User: How can a small helical binder grip a target helix whose exposed face mixes small alanines and greasy side chains with polar and charged groups? The target is an LPP20 family lipoprotein from Alteromonadales, and the binder has 85 residues.

Target sequence: MKKISIVAATCLFLGACSSHESKPIMLESTDSVPNWVLNPNVDNALAAASCVPWSGNLSIDKAQSLAMARAEIAQQINLKVSVLDKMYQRKLEADDRQNIGGTFEQVSKQISQQTLVNTKASKVEFAKIDGKKQLCTLVTLSENKSDLLFEQLVGKSGANIDPTSKAALYEEFRAQKASKELEVELKKLNSQG

Starting binder: SRDDVEEFLRDLQQAERNFQQVLRDARRRLQNQQQGQQQQQQRQQQQDGDDQQQRQQQFVEALQASYQLSLQELRKEVREFMKSQ

A model of the two together, with the target as the first chain:
């Protein structure tokens, strides 16, 4: 399909909708949605999925869907860094050490943006959502790329971290959690401090 | 062919316009949310709204960066296609 259609594209952010309070999309019985769009979980990887309305141009729609899924991965990393900051702050306070906060958050933007270049589109598929054709992508960040980002986070932050605390932060950083789960966790940590 | 390259370049320009439109819409929604929260001026709602606004701003910034990366990748594909002529 090389014809260019003049269509006001409405972007549907199924993989990203949980972080932006968008209107819920009601699936119909005739819809066909890959399971990885609904549940973008990949063993030993962080993952996000996104769908965009099909415009008839694969390169454009794929690039847009990929960009949105990458933004969701970056948002997961941003939220993880905030959780790590609170965990580290609480550990230091429990040890009677002063911490002004933001140890990891100061480098968060660089780390989350580096995530974009380390992600790959692992699946591309059409879907039918609310009766309309969509192009969907699944984007993953492999475990070894996540490990690299974590080491960069710790190194650039300048934090002095004992091995037990570093291991706990690492397990939280690598855990597969959607942005909504991370927001809940962050609220719990903030209410305790 | 030259016709294929010209079509690809037109598609790239269209992708950039679509990306910019999505970003403008996202920024407009963020600005509207900020104005609505300031007009309400309720202490509990303001604190929860500030947290949501920060997360939405982080997402808009990530979206801008990811779109710039996607455009860079498309431009690289055009350059590589032209070298294969």
């Amino acid at each position: 399909m090389k014809k260019i259609s003049i269509v006001a594209a409405t972007c549907l952010f199924l993989g990203a909708c949980s972080s932006h309070e968008s209107k819920p999309i009601m699936l119909e019985s005739t819809d066909s949605v890959p399971n990885w769009v609904l549940n973008p979980n990949v063993d030993n990887a962080l993952a996000a999925a996104s769908c965009v309305p099909w415009s008839g141009n694969l390169s454009i729609d794929k690039a847009q869907s990929l960009a949105m899924a990458r933004a969701e991965i970056a948002q997961q990393i941003n939220l993880k860094v905030s959780v790590l900051d609170k965990m580290y702050q609480r550990k230091l306070e429990a040890d009677d050490r002063q911490n002004i906060g933001g140890t990891f958050e100061q480098v968060s933007k660089q780390i989350s943006q580096q995530t974009l270049v380390n992600t790959k589109a692992s699946k591309v598929e059409f879907a039918k959502i609310d009766g309309k054709k969509q192009l969907c992508t699944l984007v993953t960040l492999s475990e070894n790329k996540s490990d690299l980002l974590f080491e960069q986070l710790v190194g650039k932050s300048g934090a002095n971290i004992d091995p037990t605390s570093k291991a706990a932060l690492y397990e939280e950083f690598r855990a597969q959690k959607a942005s909504k789960e991370l927001e809940v966790e962050l609220k719990k940590l903030n209410s305790q401090g | 062919s030259r016709d294929d390259v010209e079509e690809f370049l037109r598609d790239l320009q269209q992708a950039e316009r679509n990306f910019q439109q999505v970003l403008r819409d996202a920024r407009r929604r963020l600005q509207n949310q900020q104005q609505g929260q300031q007009q309400q001026q309720q202490r509990q709602q303001q604190q929860d709204g500030d947290d949501q606004q920060q997360r939405q701003q982080q997402f808009v910034e990530a979206l801008q960066a990811s779109y710039q990366l996607s455009l860079q990748e498309l431009r690289k594909e055009v350059r590589e296609f032209m070298k294969s002529q």

Advisor: It has to cover nonpolar surface without crowding it, and supply partners for the polar groups it buries. All structures and binding effects here come from computation, not measurement. Each round changes binder residues in the best design so far, beginning with the starting binder.

User: What's the binding outcome of Phe59 to Leu with Leu63 to Val?

Advisor: A large predicted reduction. In the starting binder's second helix, Phe59 rests against target Ala71 and Gln75, and Leu63 against target Met68 and Ala71. The variant cannot be placed reliably, so its contacts are unknown. Both replacements are smaller and may leave this patch poorly covered. Neither is kept.

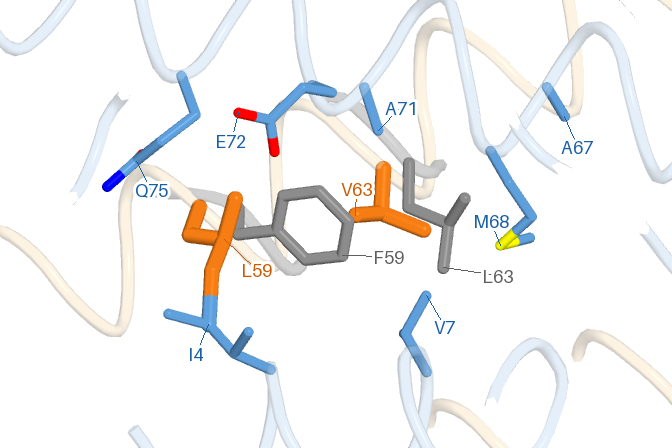
Phe59 to Leu and Leu63 to Val, with old side chains gray, new ones orange, and target residues including Met68, Ala71 and Gln75 blue. The close-ups each come from a single predicted structure, whose polar contacts are dashed; the text goes by what most predictions agree on, which may be fewer bonds.

User: Does Asp11 to Glu with Leu74 to Gly reduce binding?

Advisor: Yes, predicted binding falls sharply. Asp11, in the binder's first helix, hydrogen-bonds to target Asn57 and touches Ile60, while binder Leu74 meets target Ala63. No dependable complex emerges after the changes. Glycine removes a side chain and tends to destabilize helices, though the longer glutamate could also contribute.

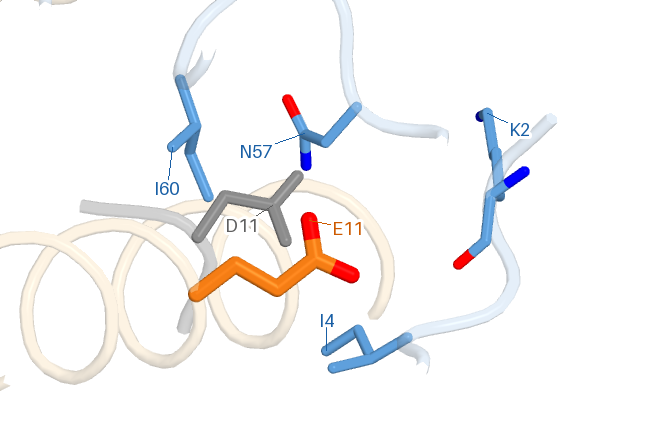
Asp11 to Glu, overlaid on the earlier pose, near target Asn57 and Ile60.

User: Rate Leu63 to Arg with Leu69 to Phe as positive, negative or null for affinity.

Advisor: Strongly negative, the prediction says. Binder Leu63 covers target Met68 and Ala71, and Leu69 lies against target Arg70, Leu116 and Val117. The variant's placement is uncertain. Arginine may bring charge into a nonpolar patch, and phenylalanine may fit its site poorly.

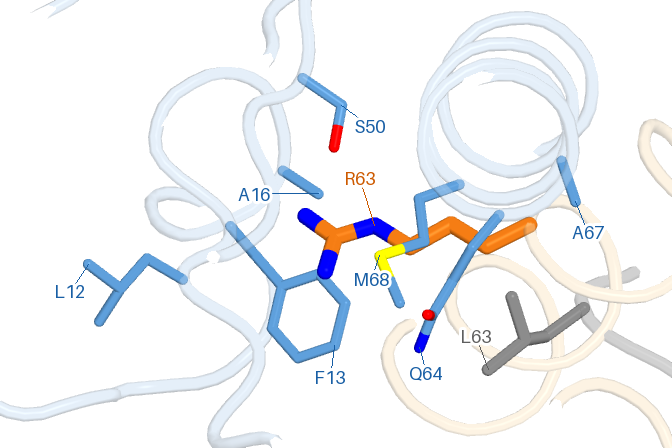
Leu63 to Arg, overlaid on the earlier pose, near target Gln64, Ala67 and Met68.

User: With Ala15 to Leu and Ser66 to Ala, is binding tightened or loosened?

Advisor: Tightened, by the look of the model, and this becomes the best design so far. Leu15 keeps the contact with target Ile60 and also reaches Ala63, which binder Phe19 and Leu74 stop touching. Ala66 gives up serine's hydrogen bond to the backbone of target Ala67, still touches that residue, and trades target Leu116 for Ala71. Better nonpolar fit is plausible, but neither change can be credited alone.

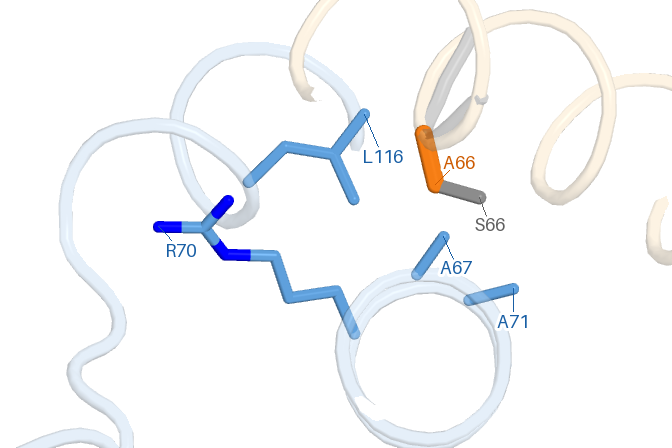
Ser66 to Ala among target Ala67, Arg70, Ala71 and Leu116.

User: Could Asp4 to Glu, Arg55 to Leu and Tyr67 to Phe boost affinity?

Advisor: Yes, they are predicted to boost it, and all three carry forward. Binder position 4 has no steady contact either way. Leu55 retains a backbone hydrogen bond to target Gln75 and contact with Leu79, exchanging target Glu183 for Asn78. Phe67 adds target Met68 to its contact with Ala67, so losing the hydroxyl may suit that greasy surface.

The binder also shifts. Its Asp51 gains a salt bridge to target Lys86 and a hydrogen bond to Asn190, its Gln58 bonds to target Ser108, and its Leu69 leaves target Arg70. The benefit may be spread widely.

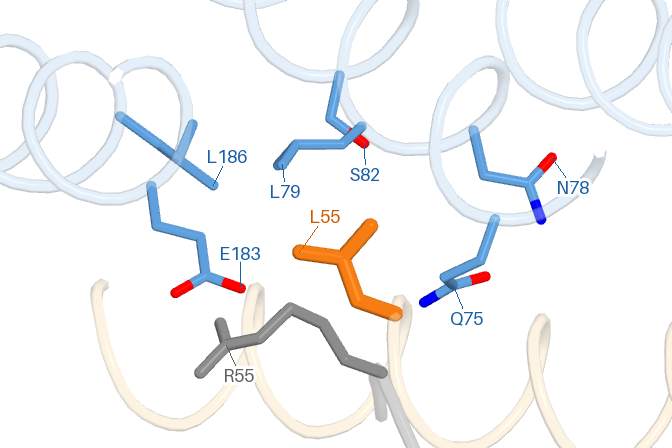
Arg55 to Leu near target Gln75, Asn78, Leu79 and Glu183.

User: Does Phe67 to Leu with Leu69 to Ile weaken the binder's hold?

Advisor: Yes, the modelled hold is reduced. The binder shifts, with Leu67 keeping target Ala67 but losing Met68, and Ile69 keeping target Leu116 but losing Val117. Both replacements are still hydrophobic, which suggests that reach and shape matter too.

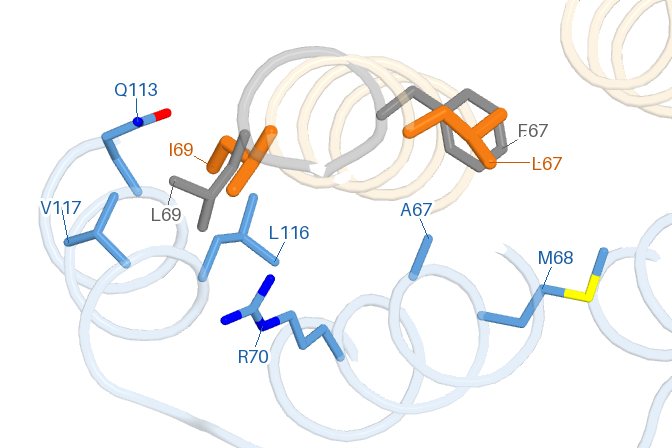
Phe67 to Leu and Leu69 to Ile with target Ala67, Met68, Leu116 and Val117.

User: What happens to binding with Asp11 to Asn and Leu30 to Trp?

Advisor: No meaningful shift is predicted, so neither is kept. Asn11 preserves the hydrogen bond to target Asn57 and the contact with Ile60, suggesting the charge is dispensable. Binder position 30 has no lasting target contact before or after. The pose moves, gaining some packing while losing polar links to target Lys86 and Ser108.

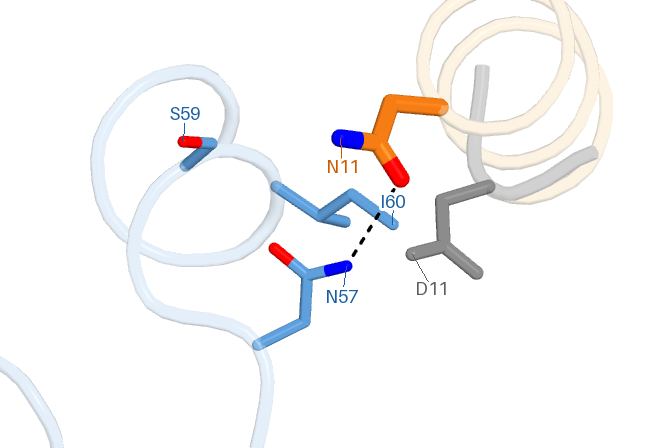
Asp11 to Asn beside target Asn57, Ser59 and Ile60.

User: Does Phe19 to Leu with Ala66 to Tyr reduce binding?

Advisor: Yes, the computed loss is large. Binder Phe19 touches target Gln64, and Ala66 sits against target Ala67 and Leu116. The variant has no trustworthy bound arrangement. Tyrosine may be too large where the helices approach closely, although shrinking Phe19 could also cost something.

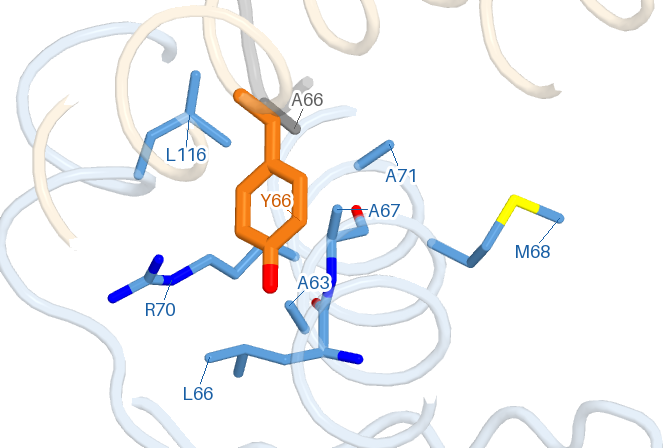
Ala66 to Tyr, overlaid on the earlier pose, among target Ala67, Arg70, Ala71 and Leu116.

User: Is Ala62 to Asn with Phe81 to Ala positive, negative or null for affinity?

Advisor: Null, going by the prediction. Binder Ala62 touches only target Ala71, whereas Asn62 adds target Ala74 and hydrogen bonds to Gln75, Asn78 and Ser112. Neither residue at binder position 81 steadily meets the target. The contacts alone don't explain the level result, and the pair is set aside.

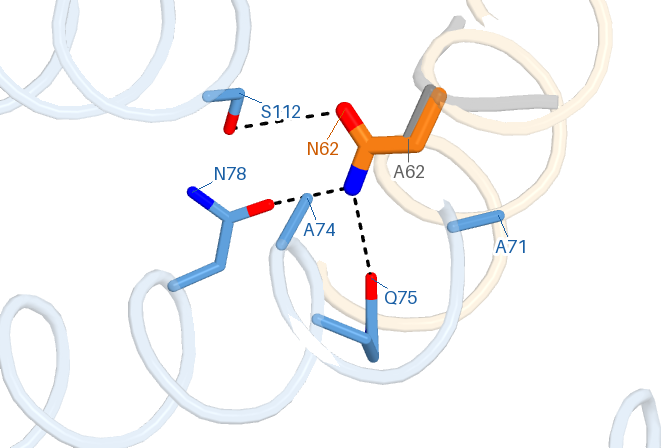
Ala62 to Asn with target Ala71, Ala74, Gln75, Asn78 and Ser112.

User: Do Asp11 to Thr and Leu55 to Thr tighten or loosen binding?

Advisor: Seemingly neither, in the model, so the best design so far stands. Thr11 still touches target Ile60 but loses the hydrogen bond to Asn57. Thr55 keeps the backbone bond to target Gln75 and touches Glu183 instead of Asn78 and Leu79. Links to target Lys86 and Ser108 also go. Both binder positions appear to have some latitude.

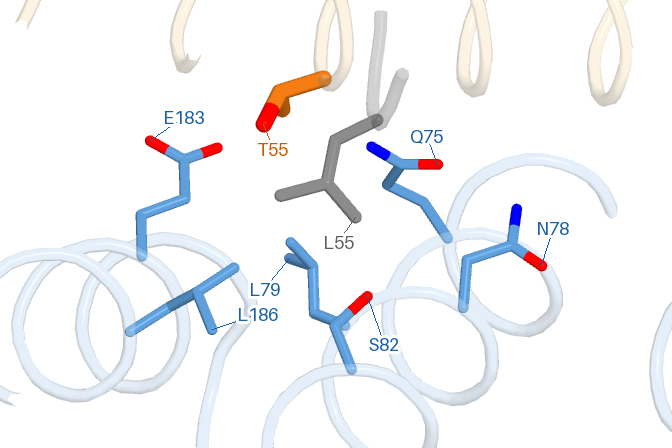
Leu55 to Thr near target Gln75, Asn78, Leu79 and Glu183.

User: Could Leu55 to Glu with Ala66 to Phe strengthen binding?

Advisor: No, it is expected to weaken greatly. Glu55 keeps the backbone bond to target Gln75 but puts a negative charge near target Glu183. Phe66 extends beyond target Ala67 and Leu116 to Arg70, Ala71, Ala74 and Gln113. The binder shifts and loses its links to target Lys86 and Ser108. Charge repulsion, a ring wedged between the helices, or both may outweigh the added contacts.

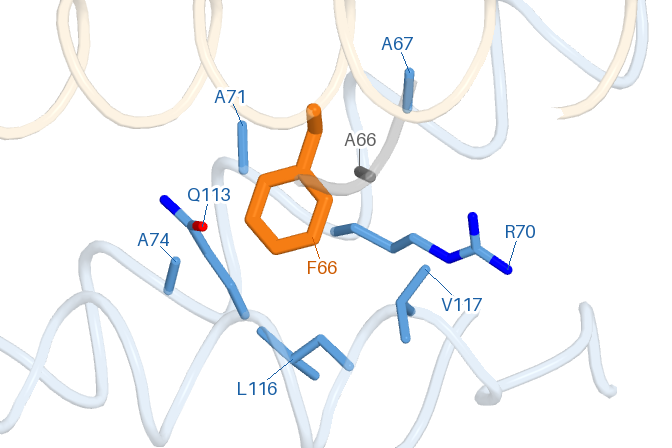
Ala66 to Phe among target Ala67, Arg70, Ala71, Ala74, Gln113 and Leu116.

User: Do Ser70 to Phe and Glu73 to Gln reduce how well the binder holds on?

Advisor: Yes, the predicted hold is far weaker. Binder Ser70 hydrogen-bonds to the backbone of target Ala63, and Glu73 forms a salt bridge with target Arg70. The new contacts cannot be assigned, but phenylalanine lacks serine's hydroxyl and needs much more room, while glutamine lacks the charge. Either could be responsible.

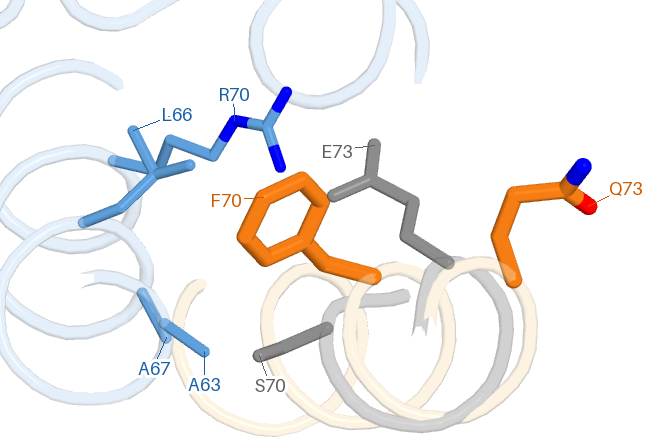
Ser70 to Phe and Glu73 to Gln, overlaid on the earlier pose, near target Ala63 and Arg70.

User: What's the outcome of Phe67 to Leu with Leu69 to Tyr?

Advisor: A reduction in predicted binding. The pose shifts, Leu67 again loses target Met68, and Tyr69 keeps target Leu116 while swapping Val117 for Arg70. This echoes the Leu67 and Ile69 pairing, suggesting that covering target Met68, Val117 or both is useful.

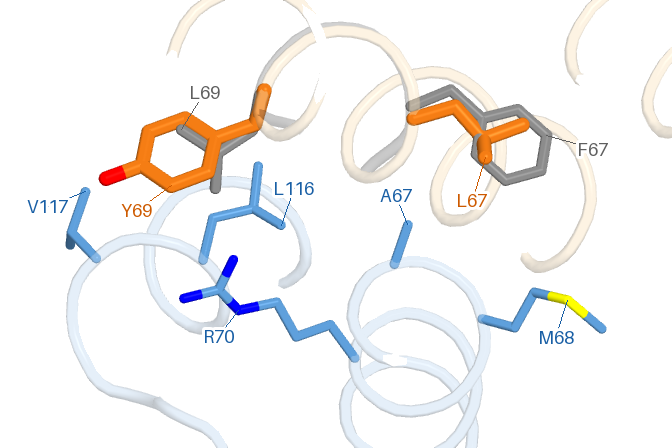
Phe67 to Leu and Leu69 to Tyr with target Met68, Arg70, Leu116 and Val117.

User: Does Ala62 to Ile with Leu69 to Pro reduce binding?

Advisor: Yes, severely, according to the prediction. Binder Ala62 faces target Ala71, and Leu69 covers target Leu116 and Val117. No convincing complex is found for the variant. Proline lacks the backbone hydrogen that a helix needs and may distort this stretch, while branched isoleucine may crowd its site.

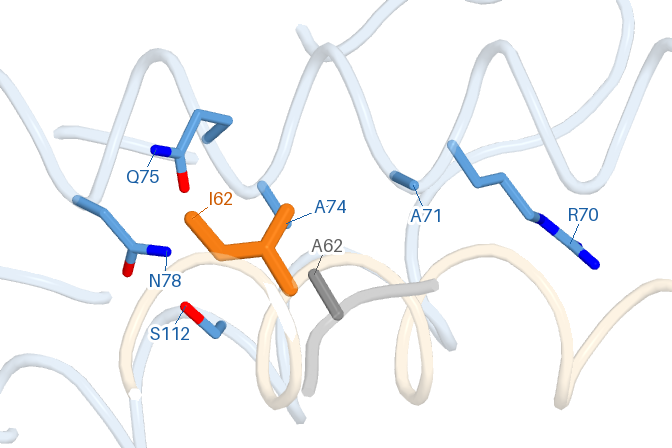
Ala62 to Ile, overlaid on the earlier pose, near target Ala71, Ala74 and Gln75.

User: How do Phe8 to Met and Leu63 to Phe rate for affinity?

Advisor: Strongly negative, as modelled. Binder Phe8 only grazes target Ser59 and Ile60, and Met8 makes no steady contact. Phe63 adds target Met68 to leucine's contact with Ala71, but the binder shifts and its Phe67 loses Met68. The new ring may displace a useful neighbor, though its effect is not isolated.

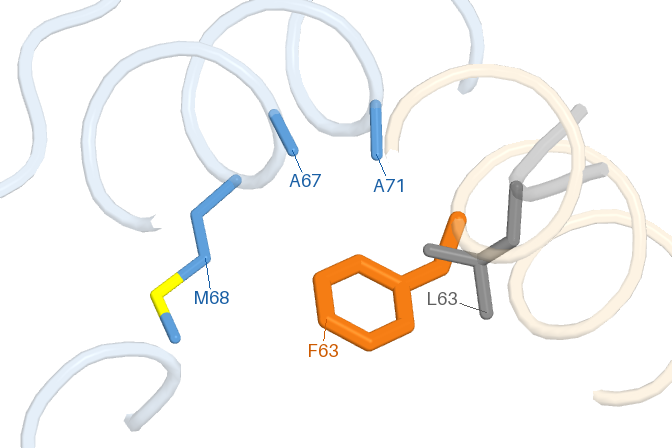
Leu63 to Phe beside target Ala67, Met68 and Ala71.

User: With Leu63 to Gln and Phe67 to Leu, is binding tightened or loosened?

Advisor: Greatly loosened, by the look of the prediction. Binder Leu63 and Phe67 together cover target Ala71, Ala67 and Met68. Where the variant sits is unclear, but a polar amide beside a smaller hydrophobic side chain probably covers this nonpolar patch poorly.

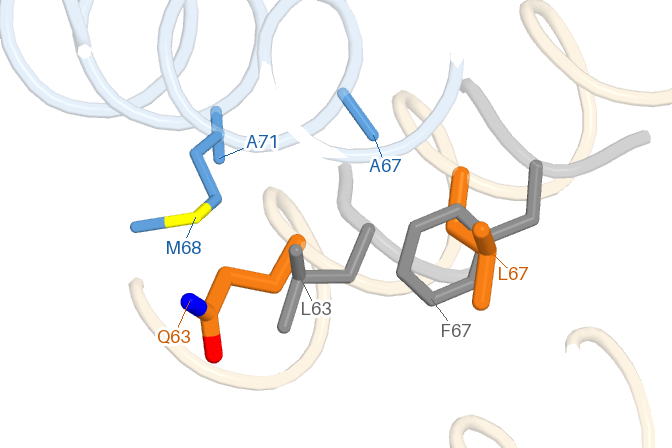
Leu63 to Gln and Phe67 to Leu with target Ala67, Met68 and Ala71.

User: Could Ala62 to Asn with Leu74 to Met boost binding?

Advisor: Yes, a gain is predicted, and both changes are kept. Asn62 retains target Ala71, adds Ala74, and hydrogen-bonds to Gln75 and Asn78, whose amides suit its own. Met74 only brushes target Ala63, where leucine sat more firmly, and binder Gln58 loses its bond to target Ser108. Since Asn62 with Ala81 comes out level, either Met74 helps here or losing Phe81 masks a benefit there. The contacts don't settle which.

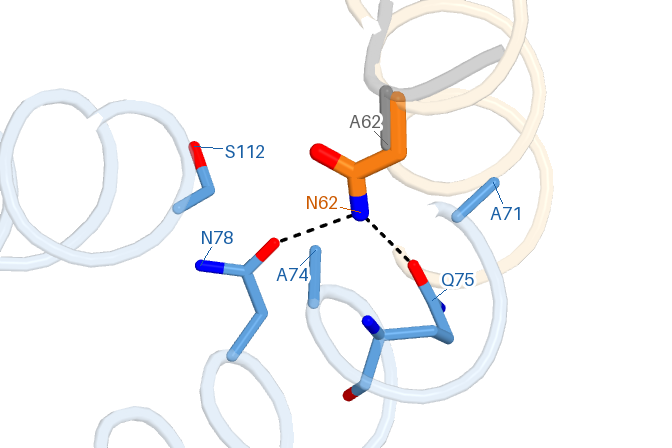
Ala62 to Asn among target Ala71, Ala74, Gln75 and Asn78.

User: Do Gln47 to Glu and Gln54 to Leu weaken the hold?

Advisor: No, the computed hold is about the same, and neither is adopted. Binder position 47 touches target Asn190 either way, with no new salt bridge, and position 54 has no stable target contact in either form. Binder Leu63 loses touch with target Met68 at no evident cost.

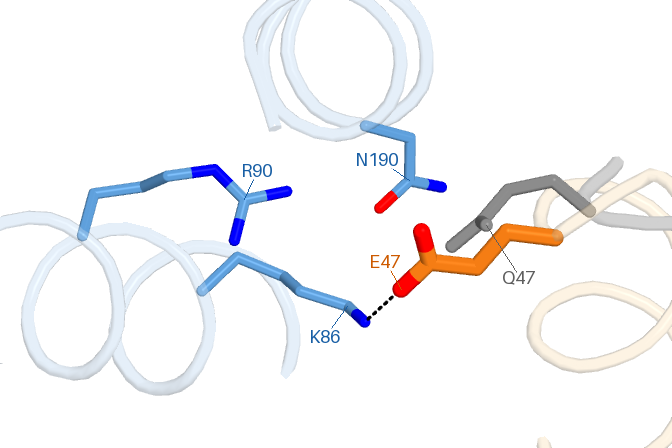
Gln47 to Glu near target Lys86, Arg90 and Asn190.

User: Which design is best overall?

Advisor: The one combining Asp4 to Glu, Ala15 to Leu, Arg55 to Leu, Ala62 to Asn, Ser66 to Ala, Tyr67 to Phe and Leu74 to Met. It is predicted to bind far better than the start, with a confidently modelled interface.

Final binder: SRDEVEEFLRDLQQLERNFQQVLRDARRRLQNQQQGQQQQQQRQQQQDGDDQQQLQQQFVENLQAAFQLSLQEMRKEVREFMKSQ

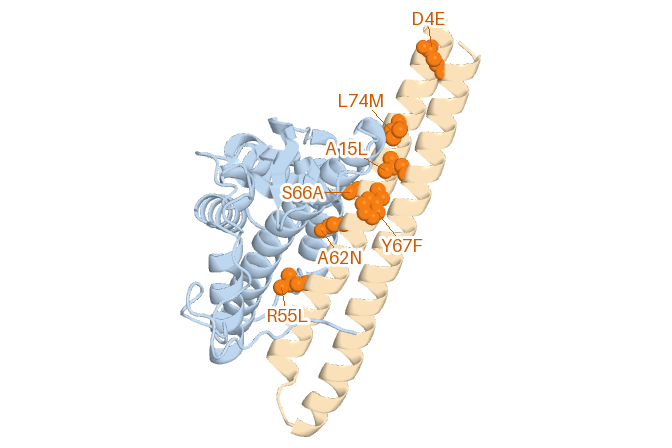
The final complex, with the target pale blue, the binder pale orange, and side chains that differ from the start as orange spheres.

User: What does this target want from a binder?

Advisor: The predictions favor a closely fitted nonpolar face on the binder's second helix: Phe59, Leu63 and Phe67 over target Ala67, Met68 and Ala71, a small Ala66 where the helices meet, and Leu69 against target Leu116 and Val117. From the first helix, Leu15 covers target Ile60 and Ala63.

Around that core, the favored design pairs binder Asn62 with target Gln75 and Asn78, Glu73 with target Arg70, and Asp51 with target Lys86, though that last bridge seems dispensable. Binder position 11 accepts Asp, Asn or Thr, and position 55 accepts Leu or Thr.

Because the changes come in groups, rules for single positions remain inferences. On the binder, the predictions disfavor rings at 66 or 70, smaller side chains at 59 or 67, replacing Leu63 or Leu69, neutralizing Glu73, a negative charge at 55, and glycine or proline in the contacting helix.